# Designing a minibinder against mycoredoxin

The target is mycoredoxin from Actinomycetes.

Target sequence: MSTLNAPTADRPTIFTTTWCGYCKRLKSQLDRAGVAYDEINIEEVPDGAALVQKANGGNETVPTVWFADGSTLTNPSARQVQDKLA

Starting binder sequence: SHFNFINDNMSLDEIVIALKEMAKHTKDPRQRAKVEQSIKEALDIESKEDLRFFIEGLIELRKQIEREGNLELAMDIQILIRSAQRVLQ

Backbone model:
């Protein structure tokens, strides 16, 4: 059983690493849009890496965004995240 | 290593070529995957803001690769960072 807390309807979880430029861009865009989110660094949290691998068919592509309905988006734009929260 | 063409005055297209060659010569698959993501990010640059995030990502990648003990790859990344910063200017 994963120890990760599932996201809430208005607060998705973003899986990241520190070296991920796409992650930095997504976070900046969501911050500017006023979208709340939690962040999990998959190099620090093994259960996060495992979830990303499961969501992405075995790879650890980041950013991966996890939503309250259990779905994920792989490398989404900020618009795609906002549309899914709406 | 085939990296004698890597220098601090490369265009973005040349940086992409360099990253591809670096990925081909990176034996650790996890490190190779990180370099491969940098290639995708470089190919998607459309603005100075995109380039700035790309550079920030490379800076962190260099630090991570250095911590993992691949000093040759880390040095090559550092040279690419300098080139990308020059392109930003």
């Amino acid at each position: 059983m994963s120890t990760l807390n599932a996201p809430t309807a208005d607060r998705p979880t973003i899986f990241t690493t520190t070296w991920c430029g796409y992650c930095k861009r997504l976070k900046s865009q969501l911050d500017r849009a006023g979208v709340a989110y939690d962040e999990i660094n998959i190099e620090e949290v093994p259960d996060g890496a495992a979830l990303v691998q499961k969501a992405n068919g075995g790879n650890e592509t980041v950013p991966t965004v996890w939503f309250a309905d259990g779905s994920t988006l792989t490398n989404p734009s900020a618009r795609q995240v906002q549309d899914k929260l709406a | 290593s085939h990296f004698n063409f890597i220098n601090d005055n490369m265009s973005l297209d040349e940086i992409v070529i360099a990253l591809k060659e670096m990925a081909k010569h990176t034996k650790d698959p996890r490190q190779r995957a990180k370099v491969e993501q940098s290639i995708k990010e470089a190919l998607d640059i459309e603005s100075k803001e995109d380039l700035r995030f790309f550079i920030e990502g490379l800076i962190e990648l260099r630090k991570q690769i250095e911590r993992e003990g691949n000093l040759e790859l880390a040095m090559d990344i550092q040279i690419l960072i300098r080139s990308a910063q020059r392109v930003l200017q």

However plausible they seem, the structures and binding effects described here are computed predictions, not measurements.

## 1. S38Q, K40P and Q64H

If the binder acquires S38Q, K40P and Q64H, the complex is predicted to be far more stable, and this variant becomes the incumbent, the design on which further mutations are made.

On binder helix 2, S38 has no lasting contact, whereas Q38 hydrogen-bonds to the backbone of target W19. P40 keeps the backbone hydrogen bond that K40 makes to target Y22. On helix 3, Q64 only grazes target E43, but H64 rests against W19. The binder gives up K34's salt bridge to target E43 and Q37's packing against W19. The new contacts plausibly outweigh these losses, though no single mutation can be credited.

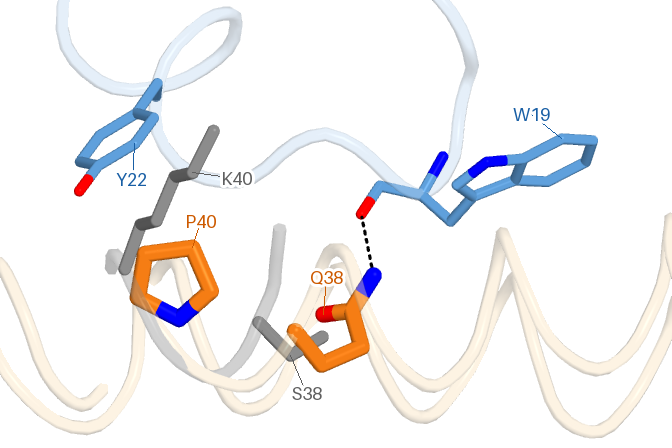
K40P and S38Q beside target W19 and Y22, with old side chains gray, new ones orange and target residues blue. Dashes in these pictures mark polar contacts in a single prediction; only those that persist from model to model count as bonds in the text.

## 2. Q38M

For the Q38M variant, predicted affinity declines, so the incumbent stays. Glutamine's hydrogen bond to the backbone of target W19 gives way to a glancing contact. Methionine has a similar reach but no amide, which suggests that this position benefits from a polar group able to pair with the target's main chain.

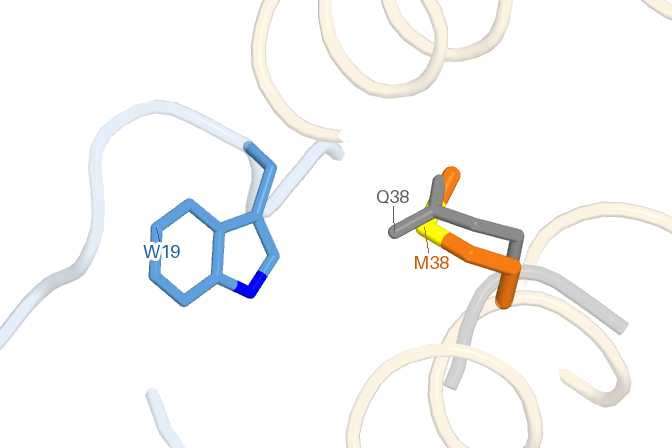
Q38M beside target W19.

## 3. D50Y, L61M and H64F

According to the prediction, D50Y, L61M and H64F make the binder far worse at holding the target, and they are discarded. In the incumbent's helix 3, D50 forms a salt bridge with target R25, while L61 and H64 lie against target W19. Tyrosine removes the charge that pairs with arginine, but the variant cannot be placed reliably on the target, so the cause remains uncertain.

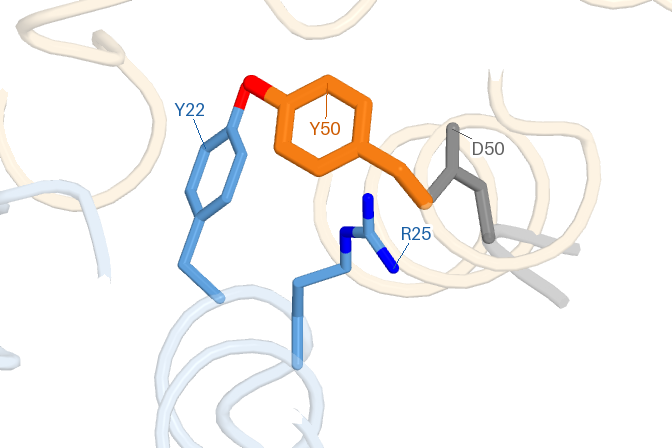
D50Y with target Y22 and R25.

## 4. Q37L, D44E and D50E

Q37L, D44E and D50E likely make a much looser binder than the incumbent, which stands. Beforehand, binder Q37 brushes target W19, D44 packs against and hydrogen-bonds to target Y22, and D50 pairs with target R25. No dependable binding geometry emerges afterward. Both acids keep their charge, so their extra length may matter, although the leucine could also be responsible.

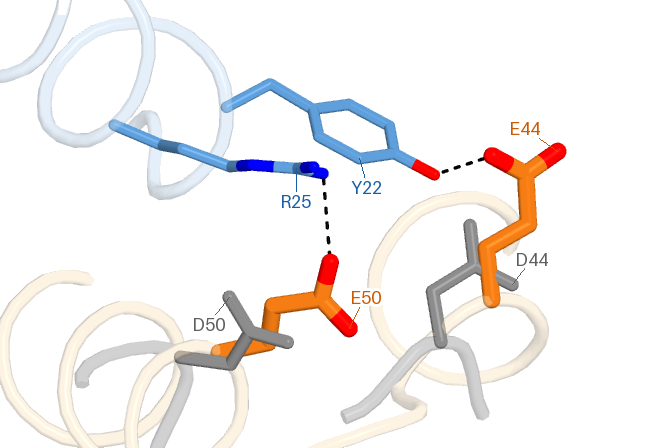
D44E and D50E with target Y22 and R25.

## 5. M10L, P40R and I59K

With M10L, P40R and I59K, the binder's modelled grip is far looser than before, and the incumbent remains. Binder positions 10, in a loop, and 59, in helix 3, have no persistent target contact in either design. R40 retains proline's backbone hydrogen bond to target Y22. These contacts do not explain the loss.

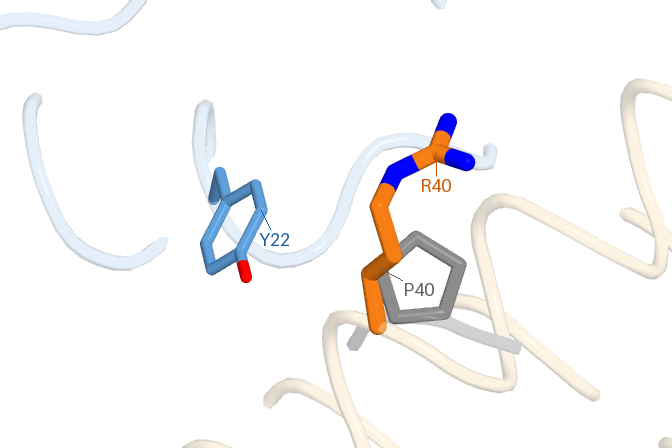
P40R beside target Y22.

## 6. K34E

Assuming the binder acquires K34E, the complex is expected to be less stable, so lysine is kept. Either side chain on helix 2 lies against target W19, but glutamate brings a negative charge close to target E43. Binder Q38 also loses its hydrogen bond to the W19 backbone. Repulsion between the acids may unsettle this part of the interface.

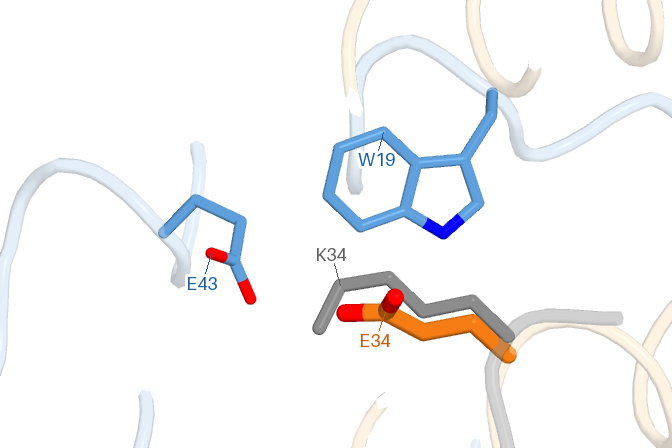
K34E beside target W19 and E43.

## 7. D44I, E60K and H64I

For the variant with D44I, E60K and H64I, computed affinity falls sharply, leaving the incumbent in place. Isoleucine cannot reproduce binder D44's side-chain hydrogen bond to target Y22. E60K reverses a charge lying against target T18 and W19, and H64I removes a ring that rests on W19. Any of these could hurt, and the new arrangement is too uncertain to reveal its contacts.

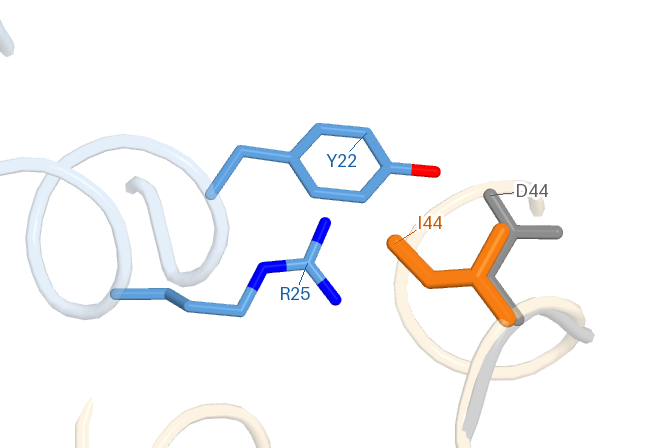
D44I with target Y22 and R25, the variant superimposed on the incumbent's pose.

## 8. Q37A, E56F and L61Y

The prediction is that Q37A, E56F and L61Y leave the binder much less able to hold the target, and none is retained. In the incumbent, Q37 scarcely meets target W19, but E56 lies along target K24 and L61 against W19. Aromatic rings may be too bulky for these helix 3 sites, though there is no trustworthy model of the new complex to show it.

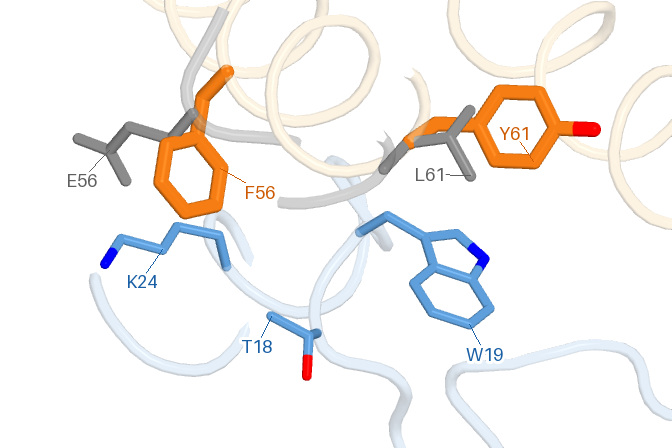
E56F and L61Y with target T18, W19 and K24.

## 9. E41I

E41I likely makes the binder far looser than the incumbent, so glutamate stays. On helix 2, E41 packs against target G21 and Y22 and hydrogen-bonds to their backbone. Isoleucine preserves the packing but loses the bonds.

These target residues begin a helix, where backbone NH groups typically lack partners and welcome a carboxylate. Because this mutation comes alone, it gives good reason to infer that nonpolar packing cannot replace that polar interaction.

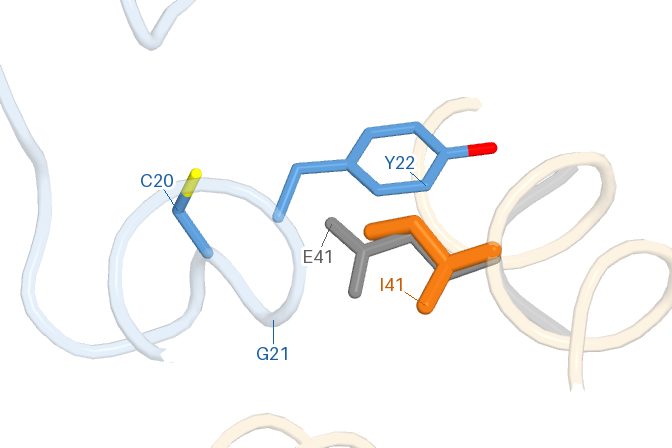
E41I beside target C20, G21 and Y22.

## 10. E41T, D44V and G57Y

With E41T, D44V and G57Y, the predicted grip is much weaker than before, and the incumbent is unchanged. The binder loses the carboxylates that bond to target G21 and Y22. It also gains a large ring on helix 3 where G57 already skims target T18, W19 and K24. Lost bonds and crowding are both plausible causes, but the variant's position on the target is unresolved.

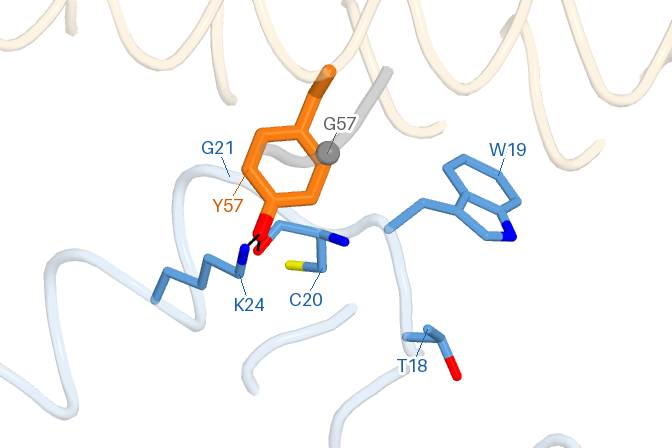
G57Y with target T18, W19, C20, G21 and K24.

## 11. E41V, D44I and D50Q

If the binder takes on E41V, D44I and D50Q, the complex is predicted to be far less stable, and the variant is set aside. Valine and isoleucine cannot supply the side-chain hydrogen bonds to target G21 and Y22, and glutamine cannot form the salt bridge to target R25. No reliable new contacts can be assigned, although the result with E41I suggests that losing binder E41 could account for much of the decline.

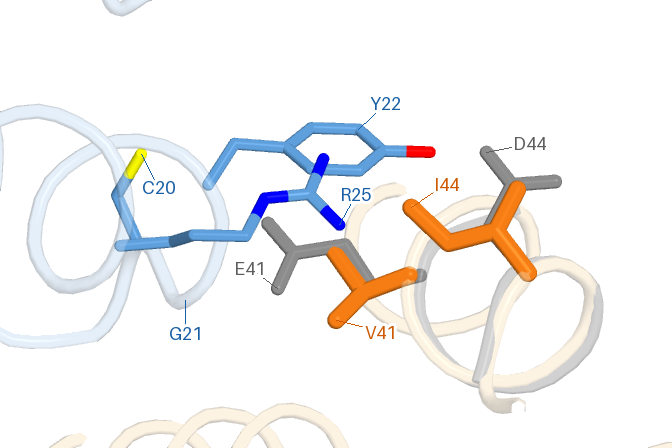
E41V and D44I with target C20, G21, Y22 and R25, the variant superimposed on the incumbent's pose.

## 12. L43E and G57S

For the variant with L43E and G57S, predicted affinity improves, making it the new incumbent. Binder position 43, on helix 2, has no sustained target contact as either residue. Where glycine only skims the surface, S57 packs against target W19 and hydrogen-bonds to the backbone of target G21. Binder D50 also adds packing against target R25. The contacts point toward serine filling a small gap, but a contribution from L43E cannot be excluded.

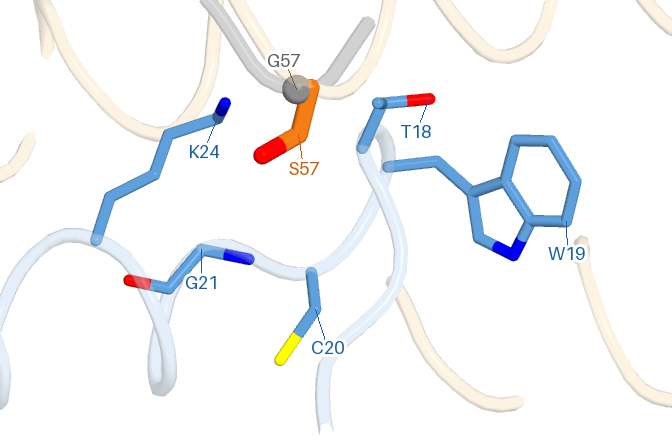
G57S beside target T18, W19, C20, G21 and K24.

## 13. S57A

According to the prediction, S57A makes the binder better at holding the target, and the mutation is carried forward. Alanine keeps the packing against target W19 while giving up the hydrogen bond to target G21, so that bond appears dispensable.

Alanine favors a helix more than serine or glycine does, and it has no hydroxyl to strip of water on binding. Either property could explain why a methyl group suits this close approach.

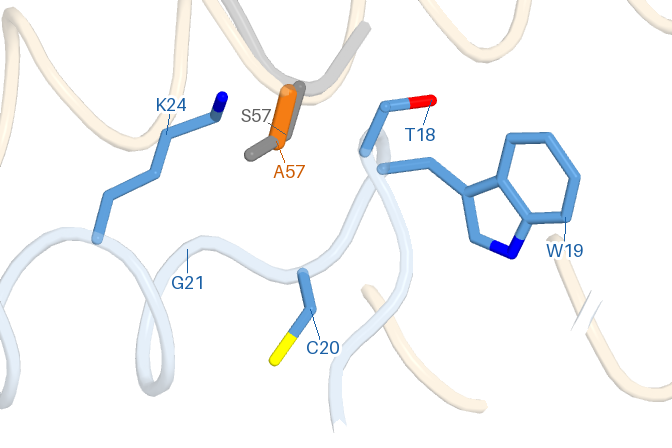
S57A beside target T18, W19, C20, G21 and K24.

## 14. F53M

F53M likely gives a looser binder than the incumbent, so phenylalanine is retained. From helix 3, F53 spans target K24, R25 and S28, whereas methionine packs against only K24 and R25. The broad, rigid ring probably covers this face of the target helix better than a narrow, flexible chain.

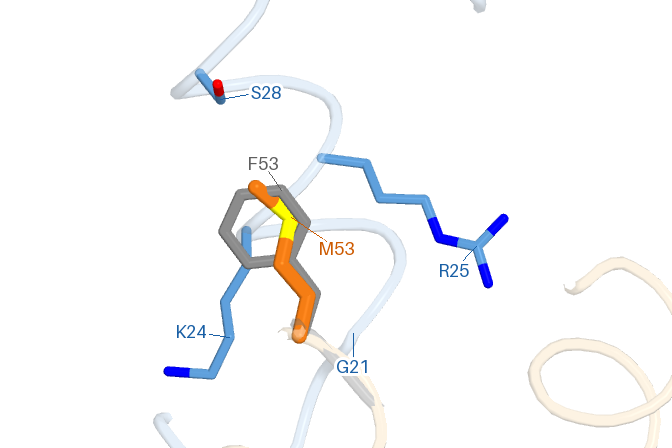
F53M beside target G21, K24, R25 and S28.

## 15. K27T and Q85E

With K27T and Q85E, the modelled grip is about as tight as before, and the incumbent stays. Binder position 27 lies in a loop and position 85 in helix 4. Neither engages the target consistently before or after mutation, which fits their small combined effect despite the change in charge.

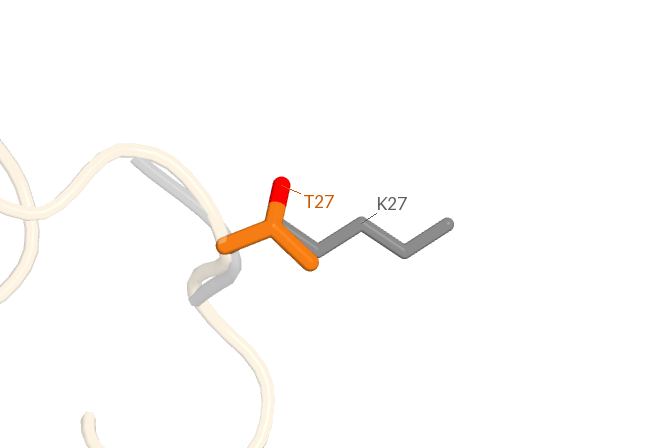
K27T, with no target residue near enough to draw.

## 16. L71I

Assuming the binder acquires L71I, the complex is expected to be about as stable as before, and the mutation is not adopted. This helix 4 position has no lasting target contact with either side chain, and the exchange preserves both size and hydrophobicity.

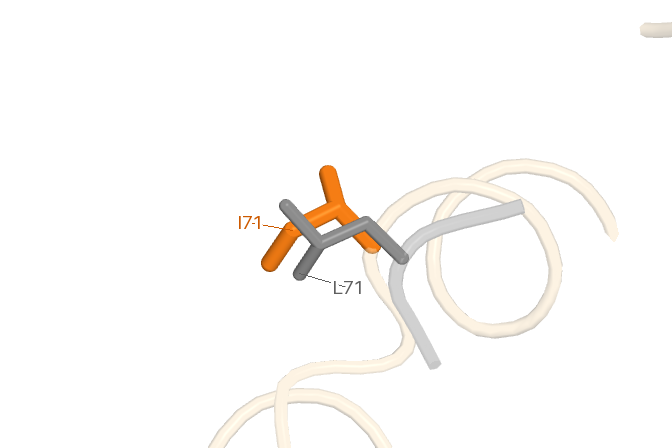
L71I, with no target residue close enough to show.

## 17. D50A, A57S and H64N

For the variant with D50A, A57S and H64N, computed affinity drops steeply, so the incumbent stands. A50 only grazes target R25, losing aspartate's salt bridge and packing. S57 and N64 still lie against target W19. Elsewhere, binder E60 gains packing against W19, while binder E49 loses a hydrogen bond to target S28. The missing salt bridge is a reasonable suspect, but A57S also reverses a favorable mutation, and H64N is not tested alone.

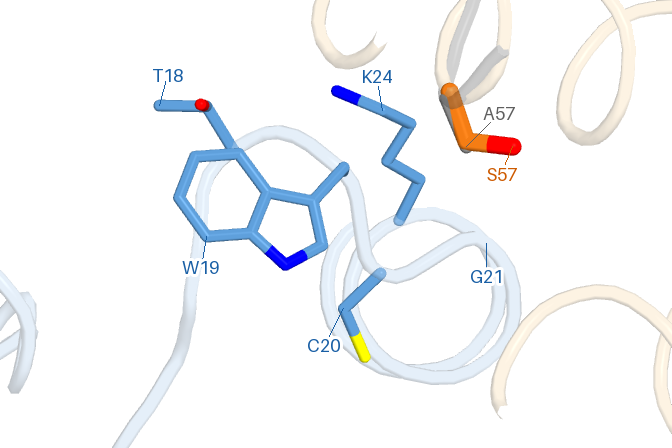
A57S beside target T18, W19, C20, G21 and K24.

## The resulting design

The best design overall is variant 13, which is predicted to bind far better than the starting binder and has a confidently modelled interface. Relative to the start, it carries S38Q, K40P, L43E, G57A and Q64H.

Final binder sequence: SHFNFINDNMSLDEIVIALKEMAKHTKDPRQRAKVEQQIPEAEDIESKEDLRFFIEALIELRKHIEREGNLELAMDIQILIRSAQRVLQ

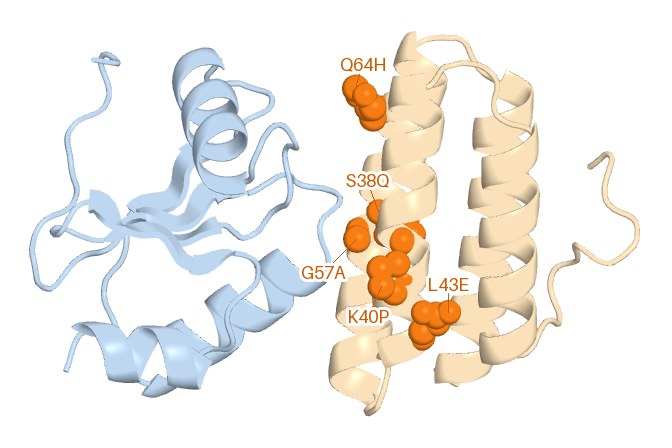
The whole final complex, with the target pale blue, the binder pale orange and side chains that differ from the start as orange spheres.

## What this target wants from a binder

The predictions favor polar side chains on binder helix 2 that meet the target's backbone: glutamate at 41 for target G21 and Y22, and glutamine at 38 for target W19. Single mutations support both choices, most strongly E41. Binder D44 and the backbone of P40 add hydrogen bonds to Y22.

Around target W19, the favored design packs K34, A57, L61 and H64, with E60 against neighboring target T18. Position 57 appears to need a small side chain, and alanine fares best of those tried. Along the target helix, the predictions favor the aromatic binder residue F53 over target K24, R25 and S28. Acidic binder residues surround it: E56 lies against K24, D50 pairs with R25, and E49 bonds to S28 and R32.

The predictions argue against hydrophobic replacements at binder positions 38 and 41, a negative charge at 34 near target E43, and loss of the ring at 53. Replacing D44 or D50, or placing large aromatics at 56, 57 or 61, also looks risky, although that evidence comes only from combined mutations.